Design review of a minibinder against a Bacillota glyoxylase

The starting design was a helical minibinder of 79 residues that lay against its target, a Zn-dependent hydrolase (glyoxylase) from Bacillota, mainly through its first helix and the following loop. All structures and effects described here were computed, and none was confirmed by experiment.

Target sequence: MVAVADAQDAQGDGRERAGRLSLQEVWPGVYRVPIPIPAPLREVNAYALRGPHGWTLVDTGFHTPEAEARWNQAFHRLGIGPGDVEAVFVTHFHPDHFGAAGWLQQRTGAPVLMHDRELELARRIWRPAAVDGYNAFAARHGVPDELAAPLAQRRARIVSWVDPQPQVTPVREGEELRLGGRRWQVLWTPGHTDGLVVLWQPDEGLLLADDMVLPDISPNISAGPQATPNPLGRYLDSLGQVGRLPARRVLPGHRAPFDDLAGRCRELAEHHRRRLEEVEAIVAAGGPVTAWQVAGQLFGRVMDTLANVEFALGETVAHLDYLVEQGRLAVVEAGDEAAALGGKEDAEPGPRDGSRASVPRLMYEKGR

Starting binder sequence: MLSEESERERRQLVRFLESNHGSAAVPAFHAAGISDPEPIIFAMSDEDFDRLMAILAQEDDDKWRDMSDLLREIERRLR

Folding the sequences together gives this model.
Amino acid sequence: MVAVADAQDAQGDGRERAGRLSLQEVWPGVYRVPIPIPAPLREVNAYALRGPHGWTLVDTGFHTPEAEARWNQAFHRLGIGPGDVEAVFVTHFHPDHFGAAGWLQQRTGAPVLMHDRELELARRIWRPAAVDGYNAFAARHGVPDELAAPLAQRRARIVSWVDPQPQVTPVREGEELRLGGRRWQVLWTPGHTDGLVVLWQPDEGLLLADDMVLPDISPNISAGPQATPNPLGRYLDSLGQVGRLPARRVLPGHRAPFDDLAGRCRELAEHHRRRLEEVEAIVAAGGPVTAWQVAGQLFGRVMDTLANVEFALGETVAHLDYLVEQGRLAVVEAGDEAAALGGKEDAEPGPRDGSRASVPRLMYEKGR
Amino acid sequence: MLSEESERERRQLVRFLESNHGSAAVPAFHAAGISDPEPIIFAMSDEDFDRLMAILAQEDDDKWRDMSDLLREIERRLR
């Protein structure tokens, strides 16, 4: 009897960097493949769907050495050779789902499938030039100028973790796809991203919800320069629709599978209702205020970390804009007043390189 | 016994932990045997809260282990 090196998947330190694979069959022929992402204690769930003629992979992770090692471990454990992958499905453009798709395509030769709306968004966002749009968005919402360079550097680094990018075969909502020997309905559920889809298998009651519904996390709902307006309103509408599906098992993009879809959707809607009340109260008490000021009051000292700045700003703007859409708040441009005051050059010397005018800031106040 | 400022800061941390990004810290609470972070966040002393926030602000992978170790220490003191 020969013990093969495959028992450890890698000799030396490979095990320590990638960790041991906790592969789980979470539904007949459906395997959860946890992929480490470049944050401590965090993983994304990819899924491997066994079919009669090969495998379908759902989501990919960031493209990092740790994700490559984890995929190699999963392929070994499941007996997946490169030619055995029939498709890679990507649920949305976020780098922990999209990032290794190009690498997997090169490794397996499989087509990469993605919703056409999400593909268009990914093409805009995963370009280096998108950094400038984010910094302009942040400046308009009151983020201090000294954070511009650090935020730009952080976003540029994230762009490197989605290369190589895949050639994508787009799919659309309403299509039925055969993935891993099952027929899945593609349901468009915007809000977390513009083109996020869930995969619904109605005969078995199996929902691949990914980041649409998470069991113990509130998915990030973020406004940004590339996103469709009112992402929170769209998310709440999607929650209402998804919550009616008679799911027996829900497969999330993070954390463990769960069964109570309707209950979790209600909890998420209530979470946002409470946050909207908090945001509205902050603006009513202290308006007009910027989104940066509101985020500071919501989250305090955790805003000292750059990763938390982007999250907090995007979520705060999303809630503010929802309240504006509802007529509960109004938005005004502070630049009209600031431009008038900026004529007093002796009071506050401004930037002199090219004499660029400051960008007018958006402020929120109680609606009429 | 908390001041208005300290109570506000405890609520800010709870809001963060309920959010997508802040949920990354929740496993450190679970590793310390704490299923619901909110009660201990309001029960800990201001000194321990400041230590927790200092650990949370760190950028290295060891912070989650340091956080779990601190939380175990705090829970023992509160028993």
């Amino acid at each position: 009897m020969v013990a093969v090196a495959d028992a450890q998947d890698a000799q030396g330190d490979g095990r320590e960097r990638a960790g041991r694979l906790s592969l789980q069959e979470v539904w007949p022929g459906v395997y959860r493949v946890p992929i480490p992402i470049p944050a401590p204690l965090r993983e994304v769930n990819a899924y491997a769907l066994r079919g009669p003629h090969g495998w379908t992979l759902v989501d990919t992770g960031f493209h990092t050495p740790e994700a490559e090692a984890r995929w190699n471990q999963a392929f070994h454990r499941l007996g997946i050779g490169p030619g055995d992958v029939e498709a890679v499905f990507v649920t949305h453009f976020h780098p922990d789902h999209f990032g290794a798709a190009g690498w997997l395509q090169q490794r397996t030769g499989a087509p990469v499938l993605m919703h056409d709306r999400e593909l268009e968004l990914a093409r805009r966002i995963w370009r280096p030039a998108a950094v400038d749009g984010y910094n302009a968005f942040a400046a308009r919402h009151g983020v201090p100028d000294e954070l511009a360079a650090p935020l730009a550097q952080r976003r540029a680094r994230i762009v490197s973790w989605v290369d190589p990018q895949p050639q994508v075969t787009p799919v659309r909502e309403g299509e039925e796809l055969r993935l891993g020997g099952r027929r899945w309905q593609v349901l468009w559920t915007p809000g977390h991203t513009d083109g996020l889809v869930v995969l619904w298998q109605p005969d078995e009651g199996l929902l691949l919800a990914d980041d649409m519904v998470l069991p113990d996390i509130s998915p990030n709902i973020s406004a940004g320069p590339q996103a469709t307006p009112n992402p929170l309103g769209r998310y709440l509408d999607s929650l209402g629709q998804v919550g009616r599906l008679p799911a027996r098992r829900v497969l999330p993009g993070h954390r463990a599978p769960f069964d109570d879809l309707a209950g979790r959707c209600r909890e998420l809607a209530e979470h946002h209702r409470r946050r909207l009340e908090e945001v509205e109260a902050i603006v009513a008490a202290g308006g007009p205020v910027t989104a940066w000021q509101v985020a500071g009051q919501l989250f305090g000292r955790v805003m000292d970390t750059l990763a938390n700045v982007e999250f907090a700003l995007g979520e705060t703007v999303a809630h503010l804009d929802y309240l504006v859409e509802q007529g509960r708040l109004a938005v005004v441009e502070a630049g009209d007043e600031a431009a008038a005051l900026g004529g007093k050059e002796d009071a506050e010397p401004g930037p002199r390189d090219g004499s660029r005018a400051s960008v007018p800031r958006l402020m929120y106040e109680k609606g009429r | 016994m908390l001041s208005e400022e300290s109570e506000r800061e405890r609520r800010q941390l709870v809001r963060f932990l309920e959010s997508n990004h802040g949920s990354a810290a929740v496993p450190a609470f679970h590793a310390a045997g704490i299923s619901d972070p909110e009660p201990i966040i309001f029960a800990m002393s201001d000194e321990d809260f400041d230590r927790l926030m200092a650990i949370l602000a760190q950028e290295d992978d060891d912070k989650w282990r340091d956080m779990s170790d601190l939380l175990r220490e705090i829970e023992r003191r509160l028993r």

Along that helix, the binder's Gln12 lay on target residues Gln297 to Gly300, and its Phe16 rested against Val302, Asn308 and Phe311. Its Arg15 and Glu18 formed salt bridges with target Glu278 and Arg275, respectively. The loop reached the target's Ile217 and Asn220, while binder Glu9 and Asp50 both paired with target Arg301.

The first mutant combined P27Q, L56E and R65L. Binder Pro27, in helix 2, had only grazed target Arg255, and neither Leu56 in helix 4 nor Arg65 in helix 5 had a lasting contact. The modelled interaction got stronger, and this mutant became the current lead. In a shifted pose, Gln27 lay against target Pro40 and Arg42 and hydrogen-bonded to Arg255, Glu56 hydrogen-bonded to target Asn308 and the Thr305 backbone, and Leu65 stayed clear. Binder Ser19 gained a hydrogen bond to target Arg275, while binder Asn20 lost its backbone bond to Ser218. Polar side chains plausibly suited these polar surroundings, though no replacement was tested alone.

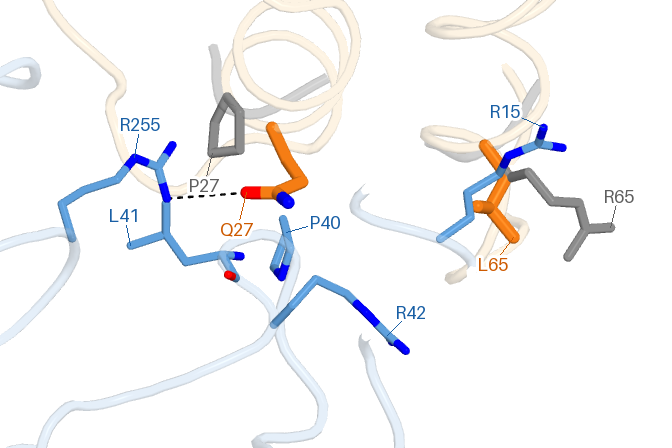
P27Q and R65L, with target Pro40, Arg42 and Arg255 and the old binder laid onto the new pose; old side chains are gray, new ones orange and target residues blue. Only one of the repeated predictions is pictured each time, with dashes for its possible hydrogen bonds; the text counts only contacts that most of the models share.

Q12D, L13V and E18N all fell in helix 1. Gln12 had hydrogen-bonded to the target's Gln297 backbone, Leu13 had brushed target Val302, and Glu18 had paired with target Arg275. The modelled interaction became far weaker, and the lead was kept. No reliable pose emerged, but the shorter aspartate may have missed the backbone, and neutral asparagine could not form a salt bridge.

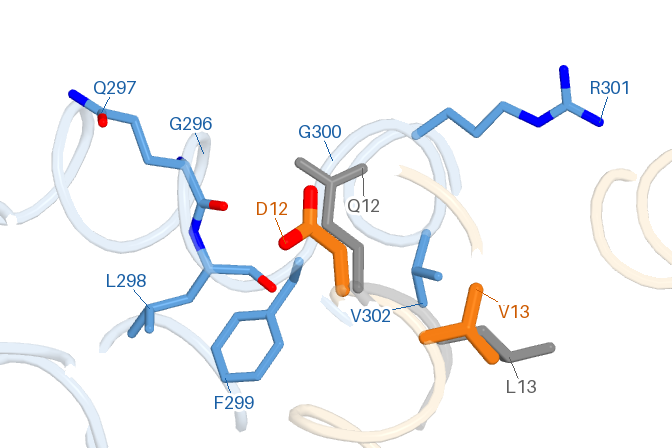
Q12D and L13V, overlaid on the earlier pose, with target Gly296 to Val302.

Next came I40L and D50N. Ile40, in helix 3, had made no regular target contact, whereas Asp50, in helix 4, had a salt bridge to target Arg301. The result was a stronger modelled interaction, and both replacements entered the current lead. Leu40 remained off the interface and Asn50 hardly reached Arg301. Binder Gln12 now packed against that arginine and added hydrogen bonds to the target backbone at Gly296 and Arg301, while binder Glu56 lost its bond to Thr305. Releasing Arg301 may have let this stretch settle around Gln12, but the contribution of Leu40 could not be separated.

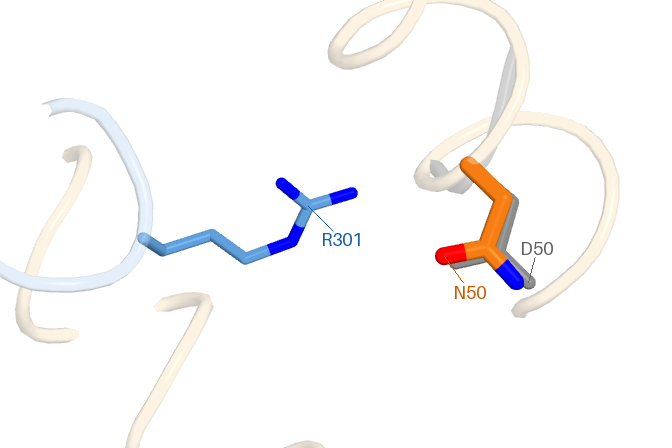
D50N with target Arg301.

Another mutant carried R15H, F16D and W64M. Arg15 had paired with target Glu278 and hydrogen-bonded to the Gln297 and Leu298 backbone, despite the like charge of Arg275 nearby. Phe16 had covered target Val302, Asn308 and Phe311, and Trp64 had leaned on target Arg42. The modelled interaction weakened sharply, leaving no trustworthy pose, and the replacements were dropped. Histidine lacks arginine's reach, and aspartate would have brought charge to a largely nonpolar patch, so either could have contributed.

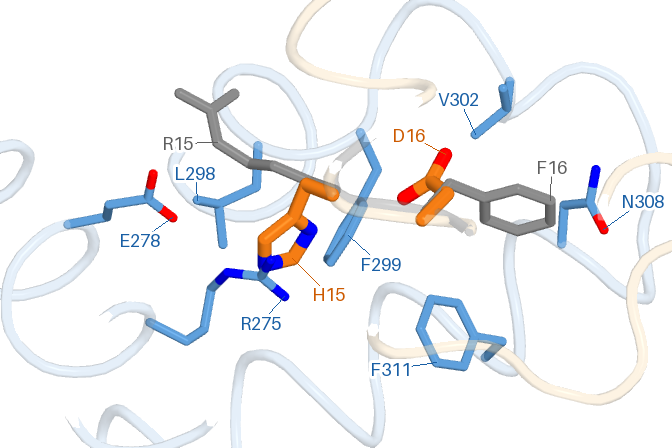
R15H and F16D, overlaid on the earlier pose, with target Glu278, Val302 and Phe311.

E9Y, L13M and Q27M altered the Glu9 salt bridge to target Arg301, the light touch of Leu13 on Val302, and the contacts of Gln27 with Pro40, Arg42 and Arg255. This time the modelled interaction was weaker, and the lead stood. Tyr9 still packed against Arg301, Met13 only skimmed Val302, and Met27 kept Arg42 alone. Binder Glu59 also lost a hydrogen bond to the target's Leu306 backbone. Nonpolar contact apparently did not make up for the missing salt bridge and hydrogen bonds.

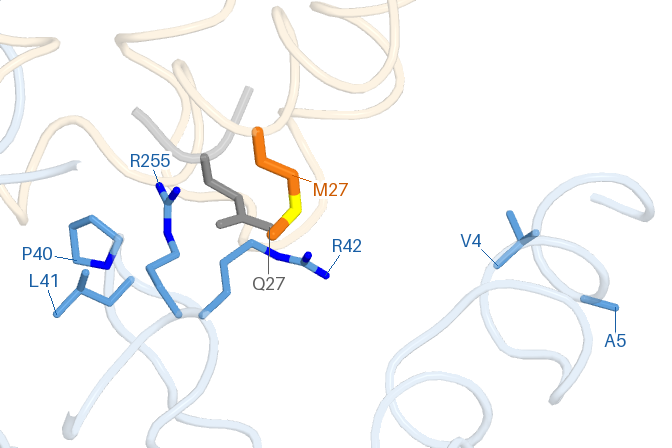
Q27M with target Pro40, Arg42 and Arg255.

E18M and F49N replaced the glutamate paired with target Arg275 and a helix 4 phenylalanine that rested on target Arg301. A much weaker modelled interaction followed, and neither was retained. The binder could not be placed with confidence, perhaps because methionine offered no charge and asparagine too little packing surface.

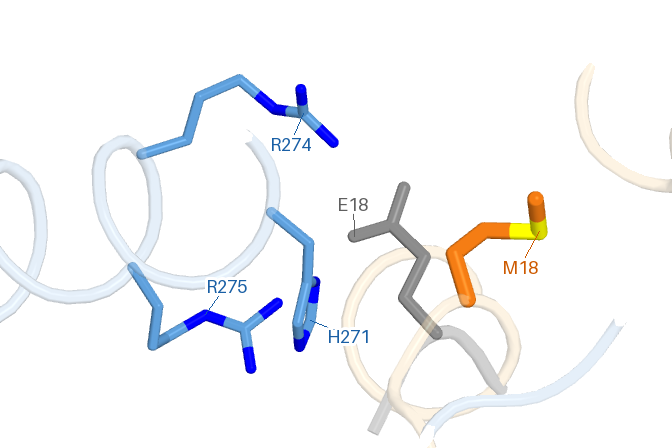
E18M, overlaid on the earlier pose, with target His271, Arg274 and Arg275.

E18I also changed the partner of target Arg275, now alongside A31L at a helix 2 position with no consistent target contact. The modelled interaction was far weaker, with no dependable pose, so the lead was unchanged. Asparagine, methionine and isoleucine had each removed the charge at position 18, which suggested that the salt bridge mattered, although each came with other replacements.

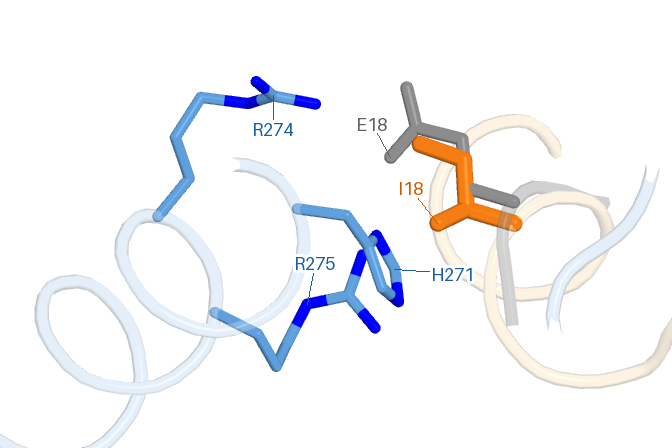
E18I, overlaid on the earlier pose, with target His271, Arg274 and Arg275.

Q12G, H21P and H30K were made together. Gln12 had gripped the target backbone at Gly296, Gln297 and Arg301. His21, in the loop, had nestled among target Leu41, Leu214 and Ile217 to Asn220, hydrogen-bonding to the Ser218 and Asn220 backbone, and His30 had lain on target Arg255. The mutant was discarded, its modelled interaction greatly weakened and its pose uncertain. Neither glycine nor proline could supply the side-chain hydrogen bonds, and lysine may have been repelled by Arg255.

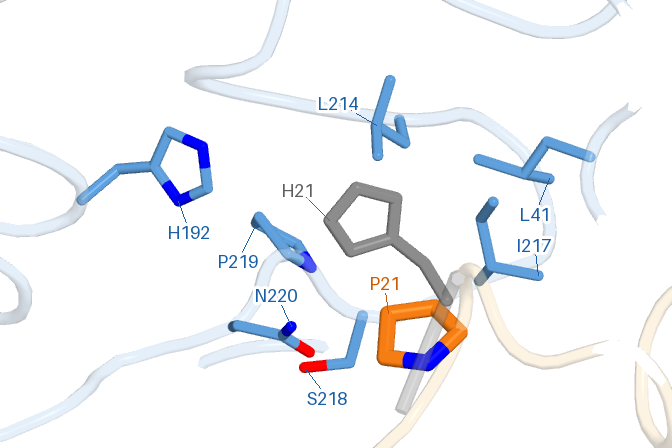
H21P, overlaid on the earlier pose, with target Leu41, Leu214 and Ile217 to Asn220.

G33P and N50D changed a loop glycine with no stable target contact and the asparagine at the edge of target Arg301. The modelled interaction came out far weaker, without a credible pose, and the lead stayed. Contacts did not explain so large a loss, since earlier designs had docked with Asp50. Proline may have distorted the binder's loop, but it was not tested separately.

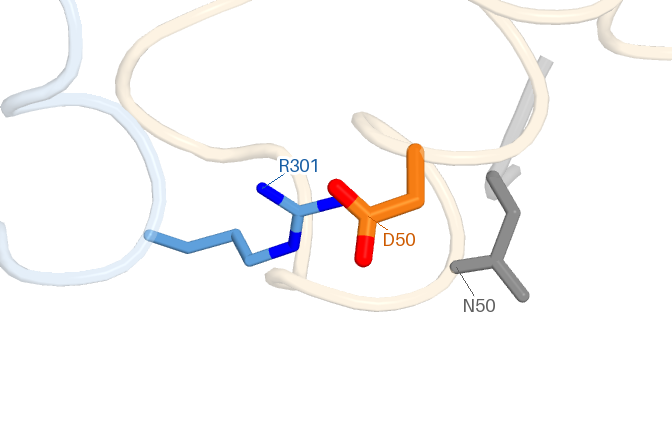
N50D, overlaid on the earlier pose, with target Arg301.

In the mutant with Q12K, E59Q and D62N, the affected contacts were those of Gln12 with target Gly296 to Arg301, Glu59 with Thr305 and the Leu306 backbone, and Asp62 in a salt bridge with Arg42. Here the modelled interaction got much weaker, and the mutant was set aside with its pose unresolved. Like aspartate and glycine, lysine lacks glutamine's amide, which can both donate and accept hydrogen bonds. Losing the Arg42 pairing may have added to the cost.

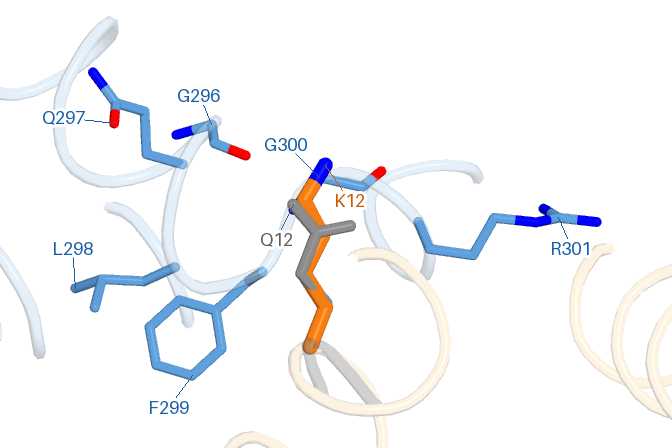
Q12K, overlaid on the earlier pose, with target Gly296 to Arg301.

F16N and H30F exchanged the ring lying on target Val302, Asn308 and Phe311 and the histidine against target Arg255. The modelled interaction proved far weaker, and the lead was retained. No convincing pose was found. As with aspartate, a small polar residue at position 16 probably left the patch poorly covered, while the effect of Phe30 remained unknown.

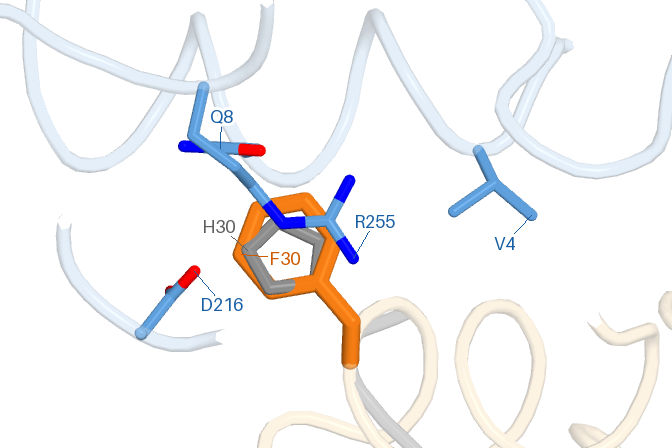
H30F, overlaid on the earlier pose, with target Asp216 and Arg255.

N20R, S23A and A24L spanned the loop and the start of helix 2. Asn20 had rested on target Phe311, Ser23 had scarcely met target Pro40, and Ala24 had packed against that proline. These replacements left the modelled interaction much weaker and were not adopted. Without a reliable pose, crowding by the larger arginine and leucine was only a possible explanation.

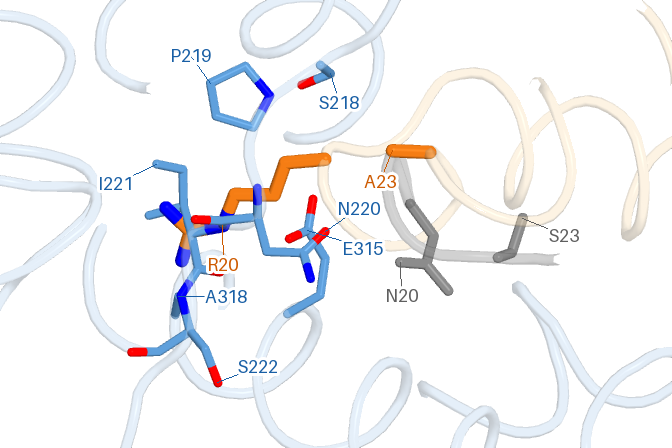
N20R and S23A, overlaid on the earlier pose, with target Ser218 to Ser222 and Glu315.

H21N, M53A and E56S shortened the histidine bonded to the target's Ser218 and Asn220 backbone, the methionine lying on target Arg301 and Val302, and the glutamate bonded to target Asn308. The lead stayed in place, as the modelled interaction was far weaker and the pose doubtful. Asparagine, like proline, may have filled the histidine's site poorly, though the lost reach along helix 4 could also have been responsible.

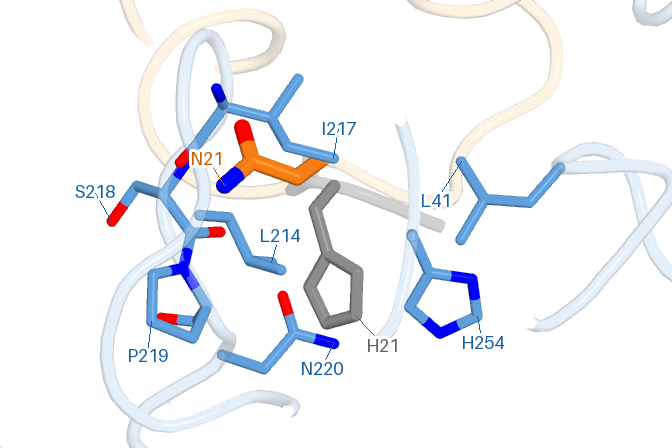
H21N, overlaid on the earlier pose, with target Leu41, Leu214 and Ile217 to Asn220.

R15D, F49L and D62K involved the arginine paired with target Glu278, the phenylalanine on target Arg301 and the aspartate paired with target Arg42. The modelled interaction weakened greatly, no firm pose remained, and the mutant was rejected. Both charge reversals would have turned attraction into repulsion, and leucine lacked the flat ring that had met Arg301, but their shares could not be told apart.

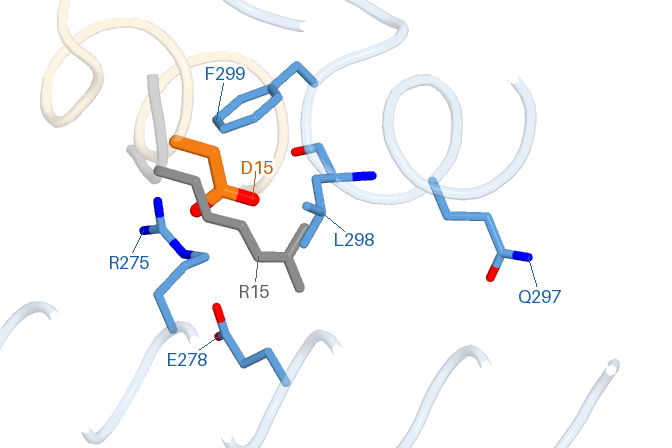
R15D, overlaid on the earlier pose, with target Arg275, Glu278 and Leu298.

The best design overall carried P27Q, I40L, D50N, L56E and R65L. Its modelled interaction was far stronger than that of the start, and its interface was predicted with confidence.

Final binder sequence: MLSEESERERRQLVRFLESNHGSAAVQAFHAAGISDPEPLIFAMSDEDFNRLMAIEAQEDDDKWLDMSDLLREIERRLR

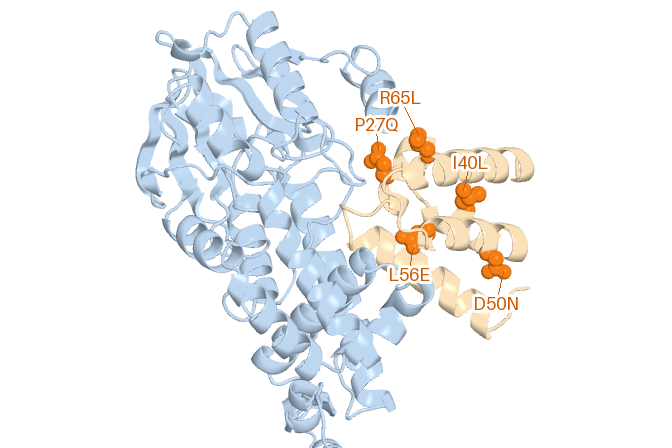
The final complex, with the target pale blue, the binder pale orange and side chains that differ from the start as orange spheres.

Because replacements always came in groups, the preferences at single positions remained inferences. The predictions favored a binder with glutamine at 12 to engage the target backbone from Gly296 to Arg301, an aromatic ring at 16 over Val302 and Phe311, and histidine at 21 against the Ile217 to Asn220 loop. Around these, they favored arginine at 15 for target Glu278 and acidic residues at 9, 18 and 62 for target Arg301, Arg275 and Arg42. Long polar side chains suited 27 and 56, near target Arg255 and Asn308, while binder Phe49 and Met53 supplied packing on Arg301, and neutral asparagine was acceptable at 50. The predictions argued against neutralizing or reversing the retained charge pairs, shrinking the main packing residues, adding bulk at 20 and 24, and putting proline into the loops at 21 or 33.